Engineer: This site mixes greasy side chains with polar and charged ones, so a binder has to cover hydrocarbon without stranding groups that need water or a partner. The target is a MarR family DNA-binding transcriptional regulator from Bacteroidota.

Its sequence is: MKLEEEIKQSKFETERQKAILNVIYTANWIGSIQHKIFKKYKLTSPQYNVLRILRGKFPDPLTVSSIQERMLDKMSNASRLVDKLVEKGYAERSTCMYDRRQVDVVITSAGQKLLKEIEPELLDFHNAEMVLTEQDAAAVNEALDKIRG

The starting design, a 67-residue minibinder, is: QSSSEYMEAFFRALEELFKELLKQAKKNGEDPEGVRRFFRMILDNQQRQYPDDDDAQKLIRELRKKQ

Backbone model:
Amino acid sequence: MKLEEEIKQSKFETERQKAILNVIYTANWIGSIQHKIFKKYKLTSPQYNVLRILRGKFPDPLTVSSIQERMLDKMSNASRLVDKLVEKGYAERSTCMYDRRQVDVVITSAGQKLLKEIEPELLDFHNAEMVLTEQDAAAVNEALDKIRG
Amino acid sequence: QSSSEYMEAFFRALEELFKELLKQAKKNGEDPEGVRRFFRMILDNQQRQYPDDDDAQKLIRELRKKQ
Repeated sequence: MKLEEEIKQSKFETERQKAILNVIYTANWIGSIQHKIFKKYKLTSPQYNVLRILRGKFPDPLTVSSIQERMLDKMSNASRLVDKLVEKGYAERSTCMYDRRQVDVVITSAGQKLLKEIEPELLDFHNAEMVLTEQDAAAVNEALDKIRG
Repeated sequence: QSSSEYMEAFFRALEELFKELLKQAKKNGEDPEGVRRFFRMILDNQQRQYPDDDDAQKLIRELRKKQ
């Protein structure tokens, strides 16, 4: 559905303004659909992202600050997310061997199993709902990267 | 810059965007409800992503009052 129809606004000052609004709308639209998937597993999107980061480094642990640096969502608080994942049994923490004031975090086998359950469902959403050709996707990536300079 | 500072800057920018979209709808003689639904969708998503962040929840609640 076109942006004009989604937000009931037929006129925009410029195509550049329209493109920025479209990025914001589309990101939130994707987030709404992904929320329905994560809710089945009592997760949030940022919690899922932390598990992905931890699995990418497994078996090596990450500090909370290293997790924070790797978050796509800079507004997420990695410390609070780790607390929740530990509470749920999907991550473990220990005192960092290099700095006892820091905490090492590693994904558990339960967390890895959870990711294996979720990932096919996310892939099905991407394939069924985000209908872009590879050529269109490449053009979108190039345009989005230009926005950030 | 901390995650809290990013969050405050983000919500401030959202508020300004909402005001501008409402102004454009009024200028065009269009029903503002589409713009309000757009803003509510954004706030709903932010609320869902940060359920345990009291500061985020307070900012979101404040912004909802301005609709």

Analyst: Every structure and binding effect here comes from computation, not measurement.

Engineer: I'm curious whether E30P with R48K leaves the target bound more firmly than the starting design does.

Analyst: No, less firmly, by prediction. In the parent sequence, the best design so far, loop residue Glu30 hydrogen-bonds to target Ser10, and Arg48 in helix 2 rests against target His35. Proline cannot make those side-chain bonds, and lysine lacks arginine's flat guanidinium. The mutant has no reliable pose, and either replacement could be responsible.

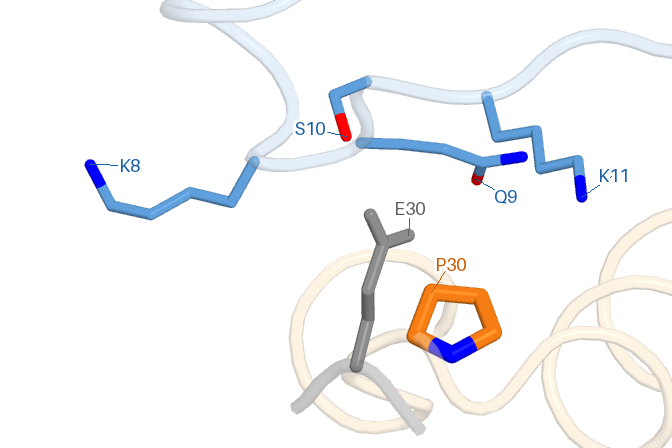
E30P beside target Lys8, Gln9, Ser10 and Lys11, with the old side chain gray, the new one orange and target residues blue. In every panel, a dashed line is a polar contact in that particular model; the text counts only contacts that most of the models share.

Engineer: True or false: with Y50Q and D52E, in the loop after helix 2, the binder no longer binds as well as the parent sequence.

Analyst: False; predicted binding is about the same. Tyr50 hydrogen-bonds to target Asp73 and lies against Met75 and Ser76, whereas Gln50 bonds to the Met75 backbone. Glu52 loses Asp52's salt bridge to target Lys84. The new bond may offset some of the loss.

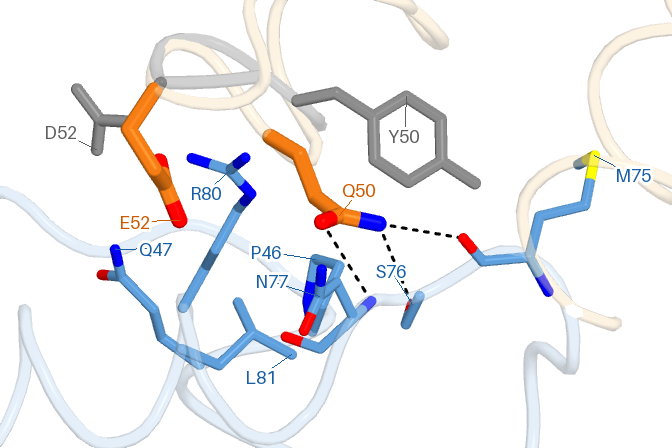
Y50Q and D52E, with target residues including Pro46, Met75, Ser76 and Arg80.

Engineer: Comment on whether R48Y with P51L favors or disfavors binding.

Analyst: The pair is predicted to disfavor it. Binder Arg48 meets target His35 and loop residue Pro51 meets target Thr44, but the mutant cannot be placed with confidence. Losing either the charge or the loop's rigidity might matter.

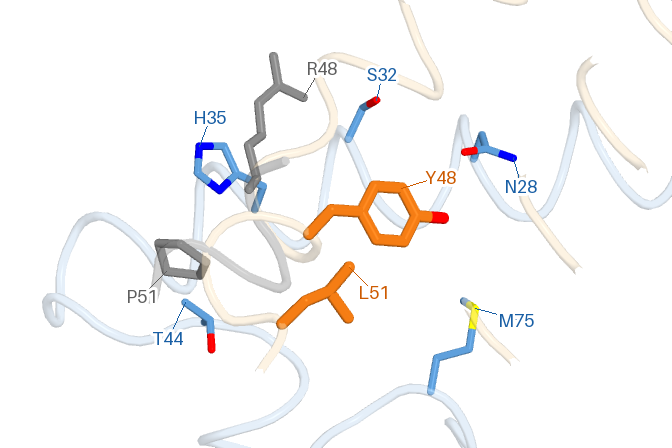
R48Y and P51L laid onto the earlier design's pose, near target residues including His35 and Thr44.

Engineer: Characterize the effect of L17F, in helix 1.

Analyst: Neutral: modelled binding hardly moves. Binder Leu17 touches target Leu21, and the larger ring also reaches Ile20 and Ile24. Meanwhile binder Gln24 loses its hydrogen bond to target Gln9, which may cancel the added hydrophobic contact.

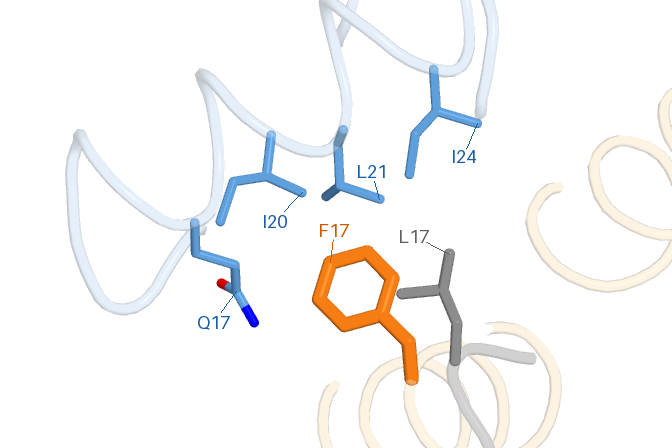
L17F with target Gln17, Ile20, Leu21 and Ile24.

Engineer: Does R37Y, in helix 2, hold the target more firmly?

Analyst: No, about as firmly, though this prediction is doubtful. Binder Arg37 sits near the like charge of target Lys8. Tyrosine would remove that repulsion, but the mutant's pose is too uncertain to say what it touches.

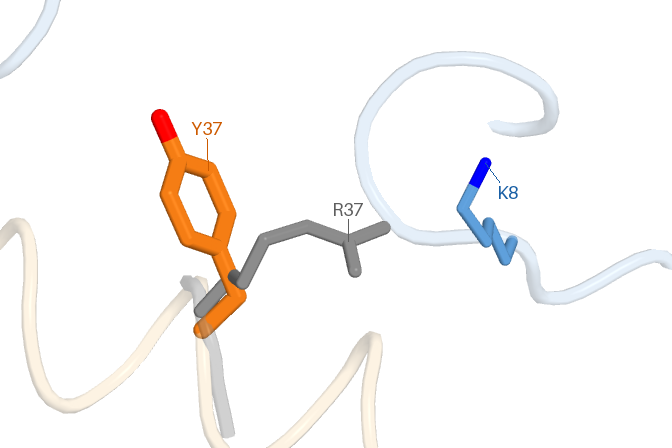
R37Y with target Lys8.

Engineer: True or false: D54N, in helix 3, weakens binding.

Analyst: False; it is expected to bind about as well. Binder Asp54 only grazes target Arg80, and Asn54 has no lasting contact, so this charge seems dispensable. Binder Tyr6 gains contact with target Met75, without evident benefit.

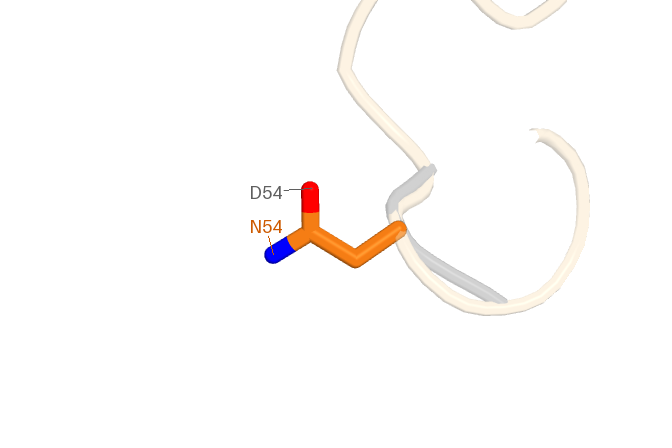
D54N, with no target residue close enough to be drawn.

Engineer: Does V35I, in helix 2, favor or disfavor binding?

Analyst: It favors predicted binding, and this mutant becomes the parent sequence. Binder Val35 just brushes target Ile7 and Gln9, while isoleucine settles against Gln9. The extra carbon probably fills a small gap, outweighing the loss of binder Gln24's hydrogen bond to Gln9.

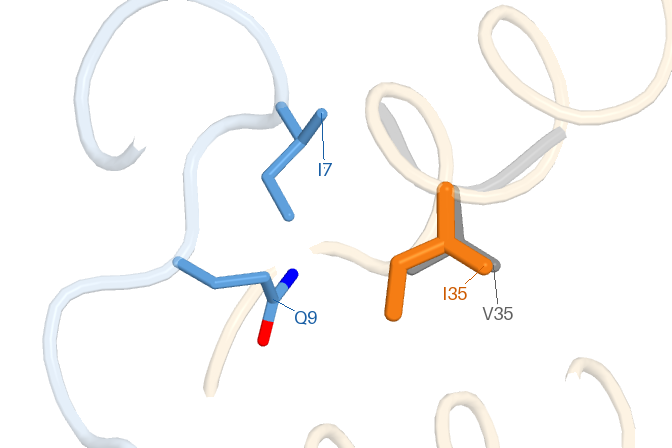
V35I with target Ile7 and Gln9.

Engineer: How would you characterize R48L?

Analyst: Unfavorable: computed binding suffers. Leucine still touches target His35, so contact alone is not enough. Arginine's long reach and polar, flat tip may suit the histidine better, which also fits the results for the mutants containing lysine or tyrosine here.

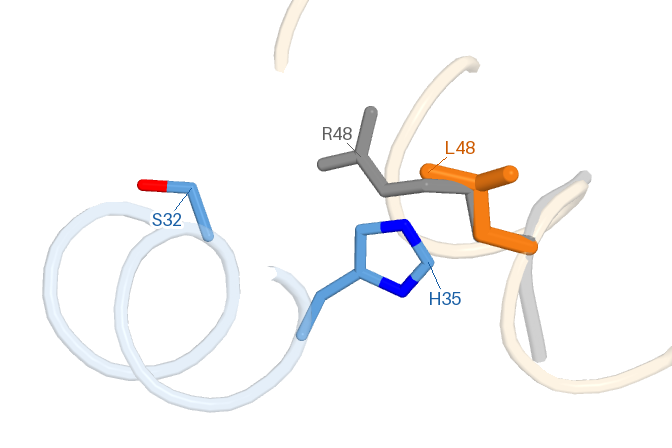
R48L with target Ser32 and His35.

Engineer: I'd like to know whether M7I with M41E tightens the hold on the target.

Analyst: No, the prediction is a looser hold. In helix 1, Ile7 keeps Met7's contact with target Met75. In helix 2, Met41 lies against target Tyr25 and Asn28, but Glu41 only skims Asn28. An unpaired charge could be costly there, though isoleucine may contribute too.

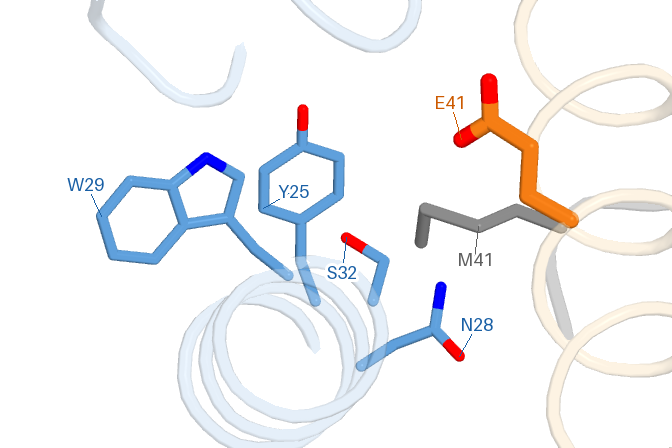
M41E with target Tyr25, Asn28, Trp29 and Ser32.

Engineer: True or false: with L21V, in helix 1, the binder falls short of the parent sequence.

Analyst: False; it is predicted to bind better, and the replacement is kept. Valine still meets the target's own Leu21. Binder Phe38 and Ile42 gain contact with target Leu21 and Ile24 respectively. Binder Gln24 bonds to target Glu13, and binder Glu20 no longer crowds that like charge. The smaller side chain may let the helices seat better.

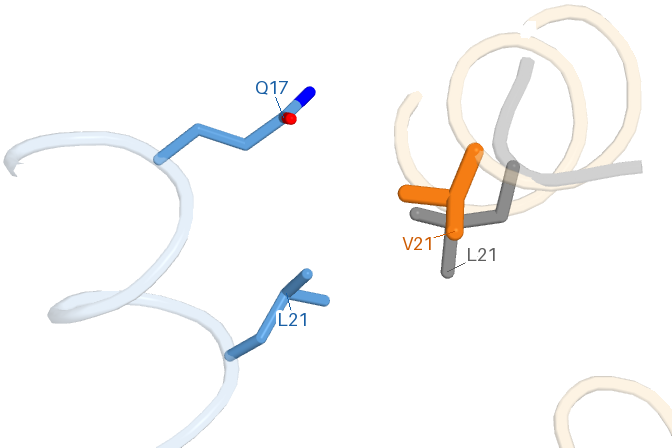
L21V with target Gln17 and Leu21.

Engineer: Comment on S3P together with Q49E.

Analyst: They favor binding in the model, and both carry forward. At the start of helix 1, where proline is easily accommodated, Pro3 extends Ser3's contact with target Met75 to Ser76 and Asn77. Binder Tyr6 also reaches Met75. In helix 2, Glu49 touches target Pro46 as Gln49 does. The credit cannot be divided.

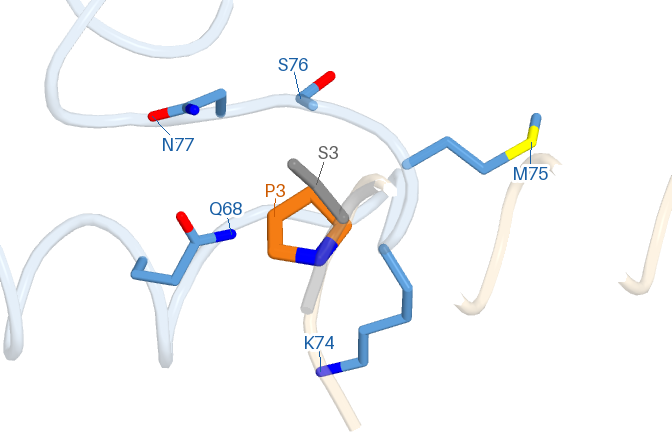
S3P with target Gln68, Lys74, Met75, Ser76 and Asn77.

Engineer: Characterize the effect of Y50E.

Analyst: Strongly unfavorable: predicted binding falls a long way. Binder Tyr50 lies against target Pro46, Met75 and Ser76 and bonds to Asp73, while the mutant has no dependable pose. Since neutral glutamine is tolerated in an earlier pair, the likely trouble is negative charge near Asp73.

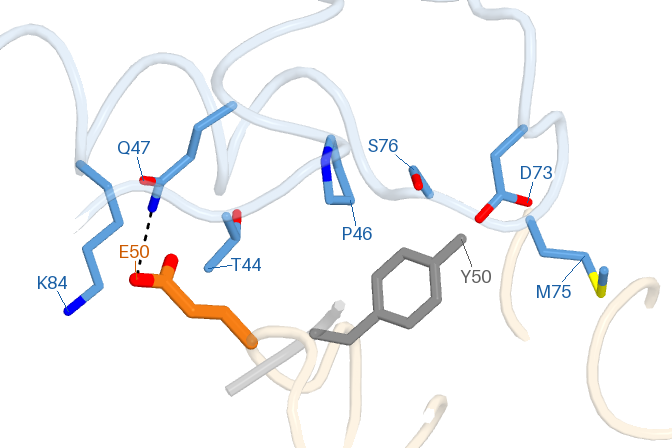
Y50E with target residues including Pro46, Asp73, Met75 and Ser76.

Engineer: Is the target bound more firmly with R37V?

Analyst: No, about as firmly, the model suggests. Binder Arg37 now has only glancing contact with target Glu6 and Lys8, and valine makes no steady contact. As with tyrosine, the result suggests a peripheral position.

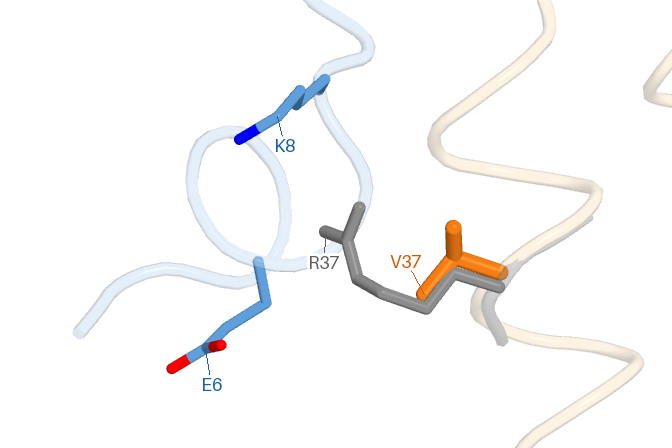
R37V with target Glu6 and Lys8.

Engineer: True or false: M7I with N45L binds less well than the parent sequence.

Analyst: True, as computed. Binder Ile7 still touches target Met75. In helix 2, Leu45 trades Asn45's hydrogen bonds to target Asn28 and Ser32 for nonpolar contact with Asn28, Gly31 and His35. Binder Glu49 gains bonds to target His35 and the Ser45 backbone, but binder Met41 slips off Tyr25 and Asn28, and Tyr50 off Ser76. Neither replacement can be singled out.

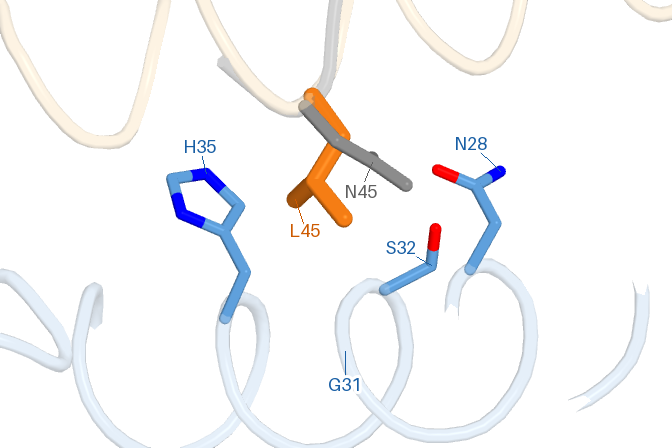
N45L with target Asn28, Gly31, Ser32 and His35.

Engineer: Does Q24Y with N45L favor or disfavor binding?

Analyst: It favors predicted binding, and both join the parent sequence. In helix 1, Gln24 touches target Glu13, while the broader Tyr24 covers the loop from Lys11 to Glu13. Binder Glu30 shifts its packing from target Gln9 to Lys11, bonding to that backbone. Leu45 again gives up hydrogen bonds, resting on target Asn28 and Gly31, and binder Met41 again loses its packing. Leu45 thus appears in both a better and a worse mutant, so its own worth is unresolved.

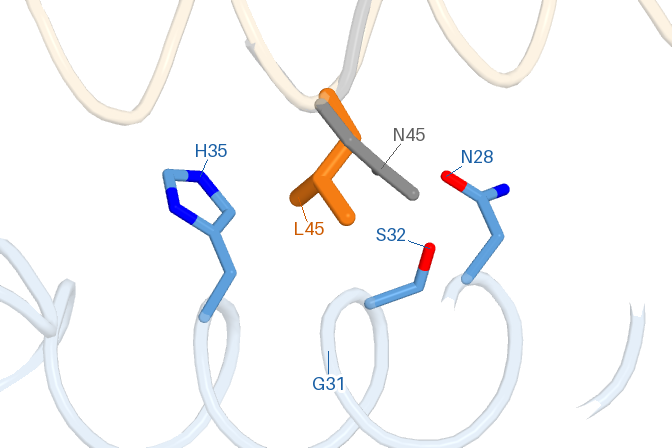
N45L with target Asn28, Gly31, Ser32 and His35.

Engineer: What is the effect of Y24Q with F38H?

Analyst: Very unfavorable: expected binding drops sharply. The binder gives up Tyr24's cover of the target loop, along with Phe38 in helix 2, which nestles among target Ile7, Ile24 and Tyr25. Both substitutes are smaller and more polar, but without a trustworthy pose their roles stay unclear.

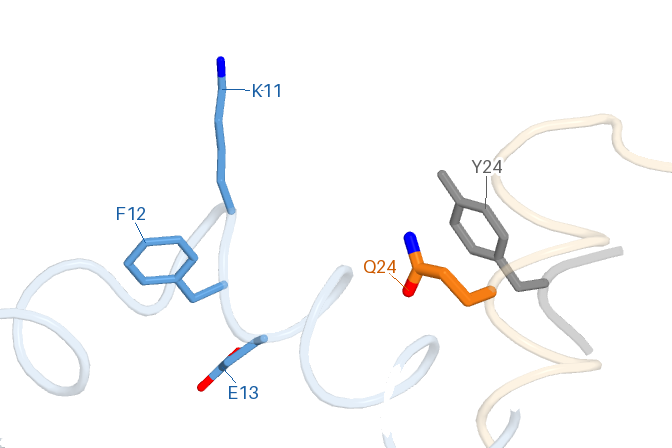
Y24Q with target Lys11, Phe12 and Glu13.

Engineer: I wonder whether A25L, in helix 1, gives a firmer grip.

Analyst: No, the predicted grip is much the same. Leucine rests against target Gln9, which alanine scarcely reaches. However, binder Asn28 loses contact with target Lys11, and binder Glu30 its bonds to Ser10. The added bulk seems to exchange one interaction for others.

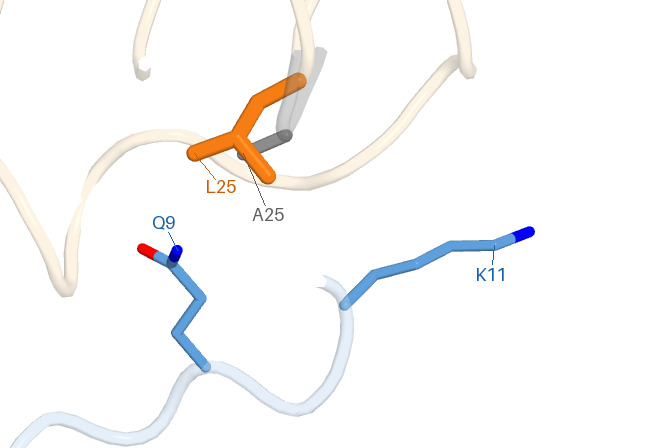
A25L with target Gln9 and Lys11.

Engineer: True or false: M41S costs binding.

Analyst: False; modelled binding holds about level. Binder Met41 now only brushes target Tyr25 and Asn28, so there is probably little to lose. Serine hydrogen-bonds to that Asn28, while binder Glu30 loses its bond to the target's Lys11 backbone.

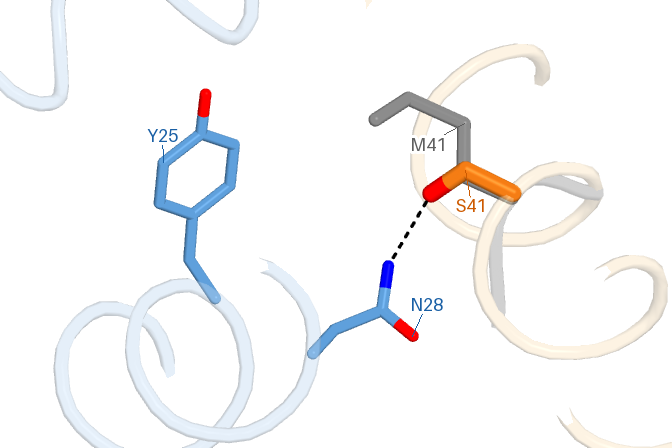
M41S with target Tyr25 and Asn28.

Engineer: Comment on whether F38H with R64L favors or disfavors binding.

Analyst: It strongly disfavors predicted binding. Binder His38 keeps target Ile7 and Tyr25 but loses Ile24, although binder Leu45 gains Ser32 and His35. Position 64, in helix 3, has no steady target contact either way. Both mutants with His38 fare far worse, suggesting that a polar ring suits this greasy patch poorly, though the replacement never appears alone.

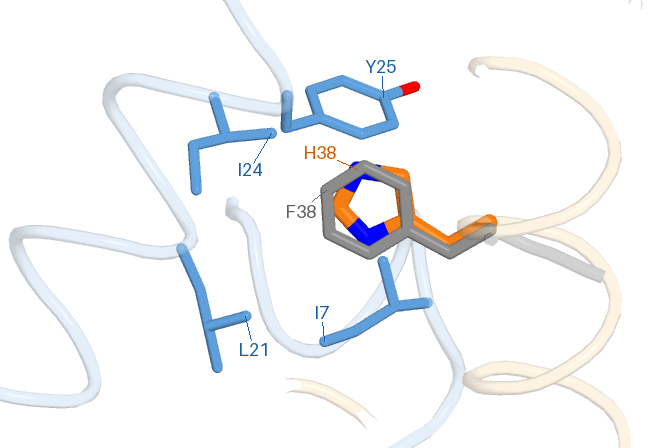
F38H with target Ile7, Leu21, Ile24 and Tyr25.

Engineer: Which design comes out best overall?

Analyst: The one carrying S3P, L21V, Q24Y, V35I, N45L and Q49E. It is predicted to bind far better than the starting design, with a confidently modelled interface.

Its sequence is: QSPSEYMEAFFRALEELFKEVLKYAKKNGEDPEGIRRFFRMILDLQQREYPDDDDAQKLIRELRKKQ

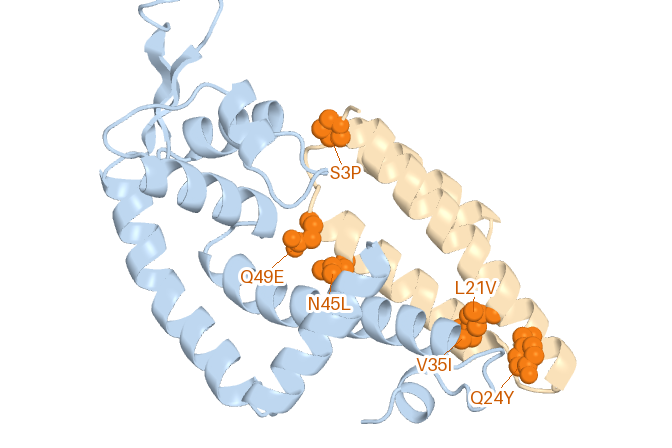
The final complex, with the target pale blue, the binder pale orange and side chains that differ from the start as orange spheres.

Engineer: So what does this target want from a binder?

Analyst: The predictions favor a well-fitted hydrophobic center: binder Phe38 against target Ile7, Ile24 and Tyr25, a compact Val21 against target Leu21, and Ile35 against target Gln9. Binder Pro3, Tyr6, Met7 and Phe10 gather around target Met75, and Tyr24 covers the Lys11 loop. Pro3, Tyr24, Leu45 and Glu49 are supported only as members of pairs.

At the polar edges, the favored design places Glu30 by target Ser10, Arg48 and Glu49 by His35, and an uncharged Tyr50 by Asp73. Binder Asp52 pairs with target Lys84, and Asp53 and Asp55 with Arg80. Binder positions 37 and 54 appear tolerant.

The predictions argue against negative charge at binder position 50, leucine at 48 and probably histidine at 38, with weaker evidence against isoleucine at 7 and glutamate at 41. Extra bulk at 17 or 25 adds contacts without predicted gain, so they favor a close fit that preserves neighboring interactions over size alone.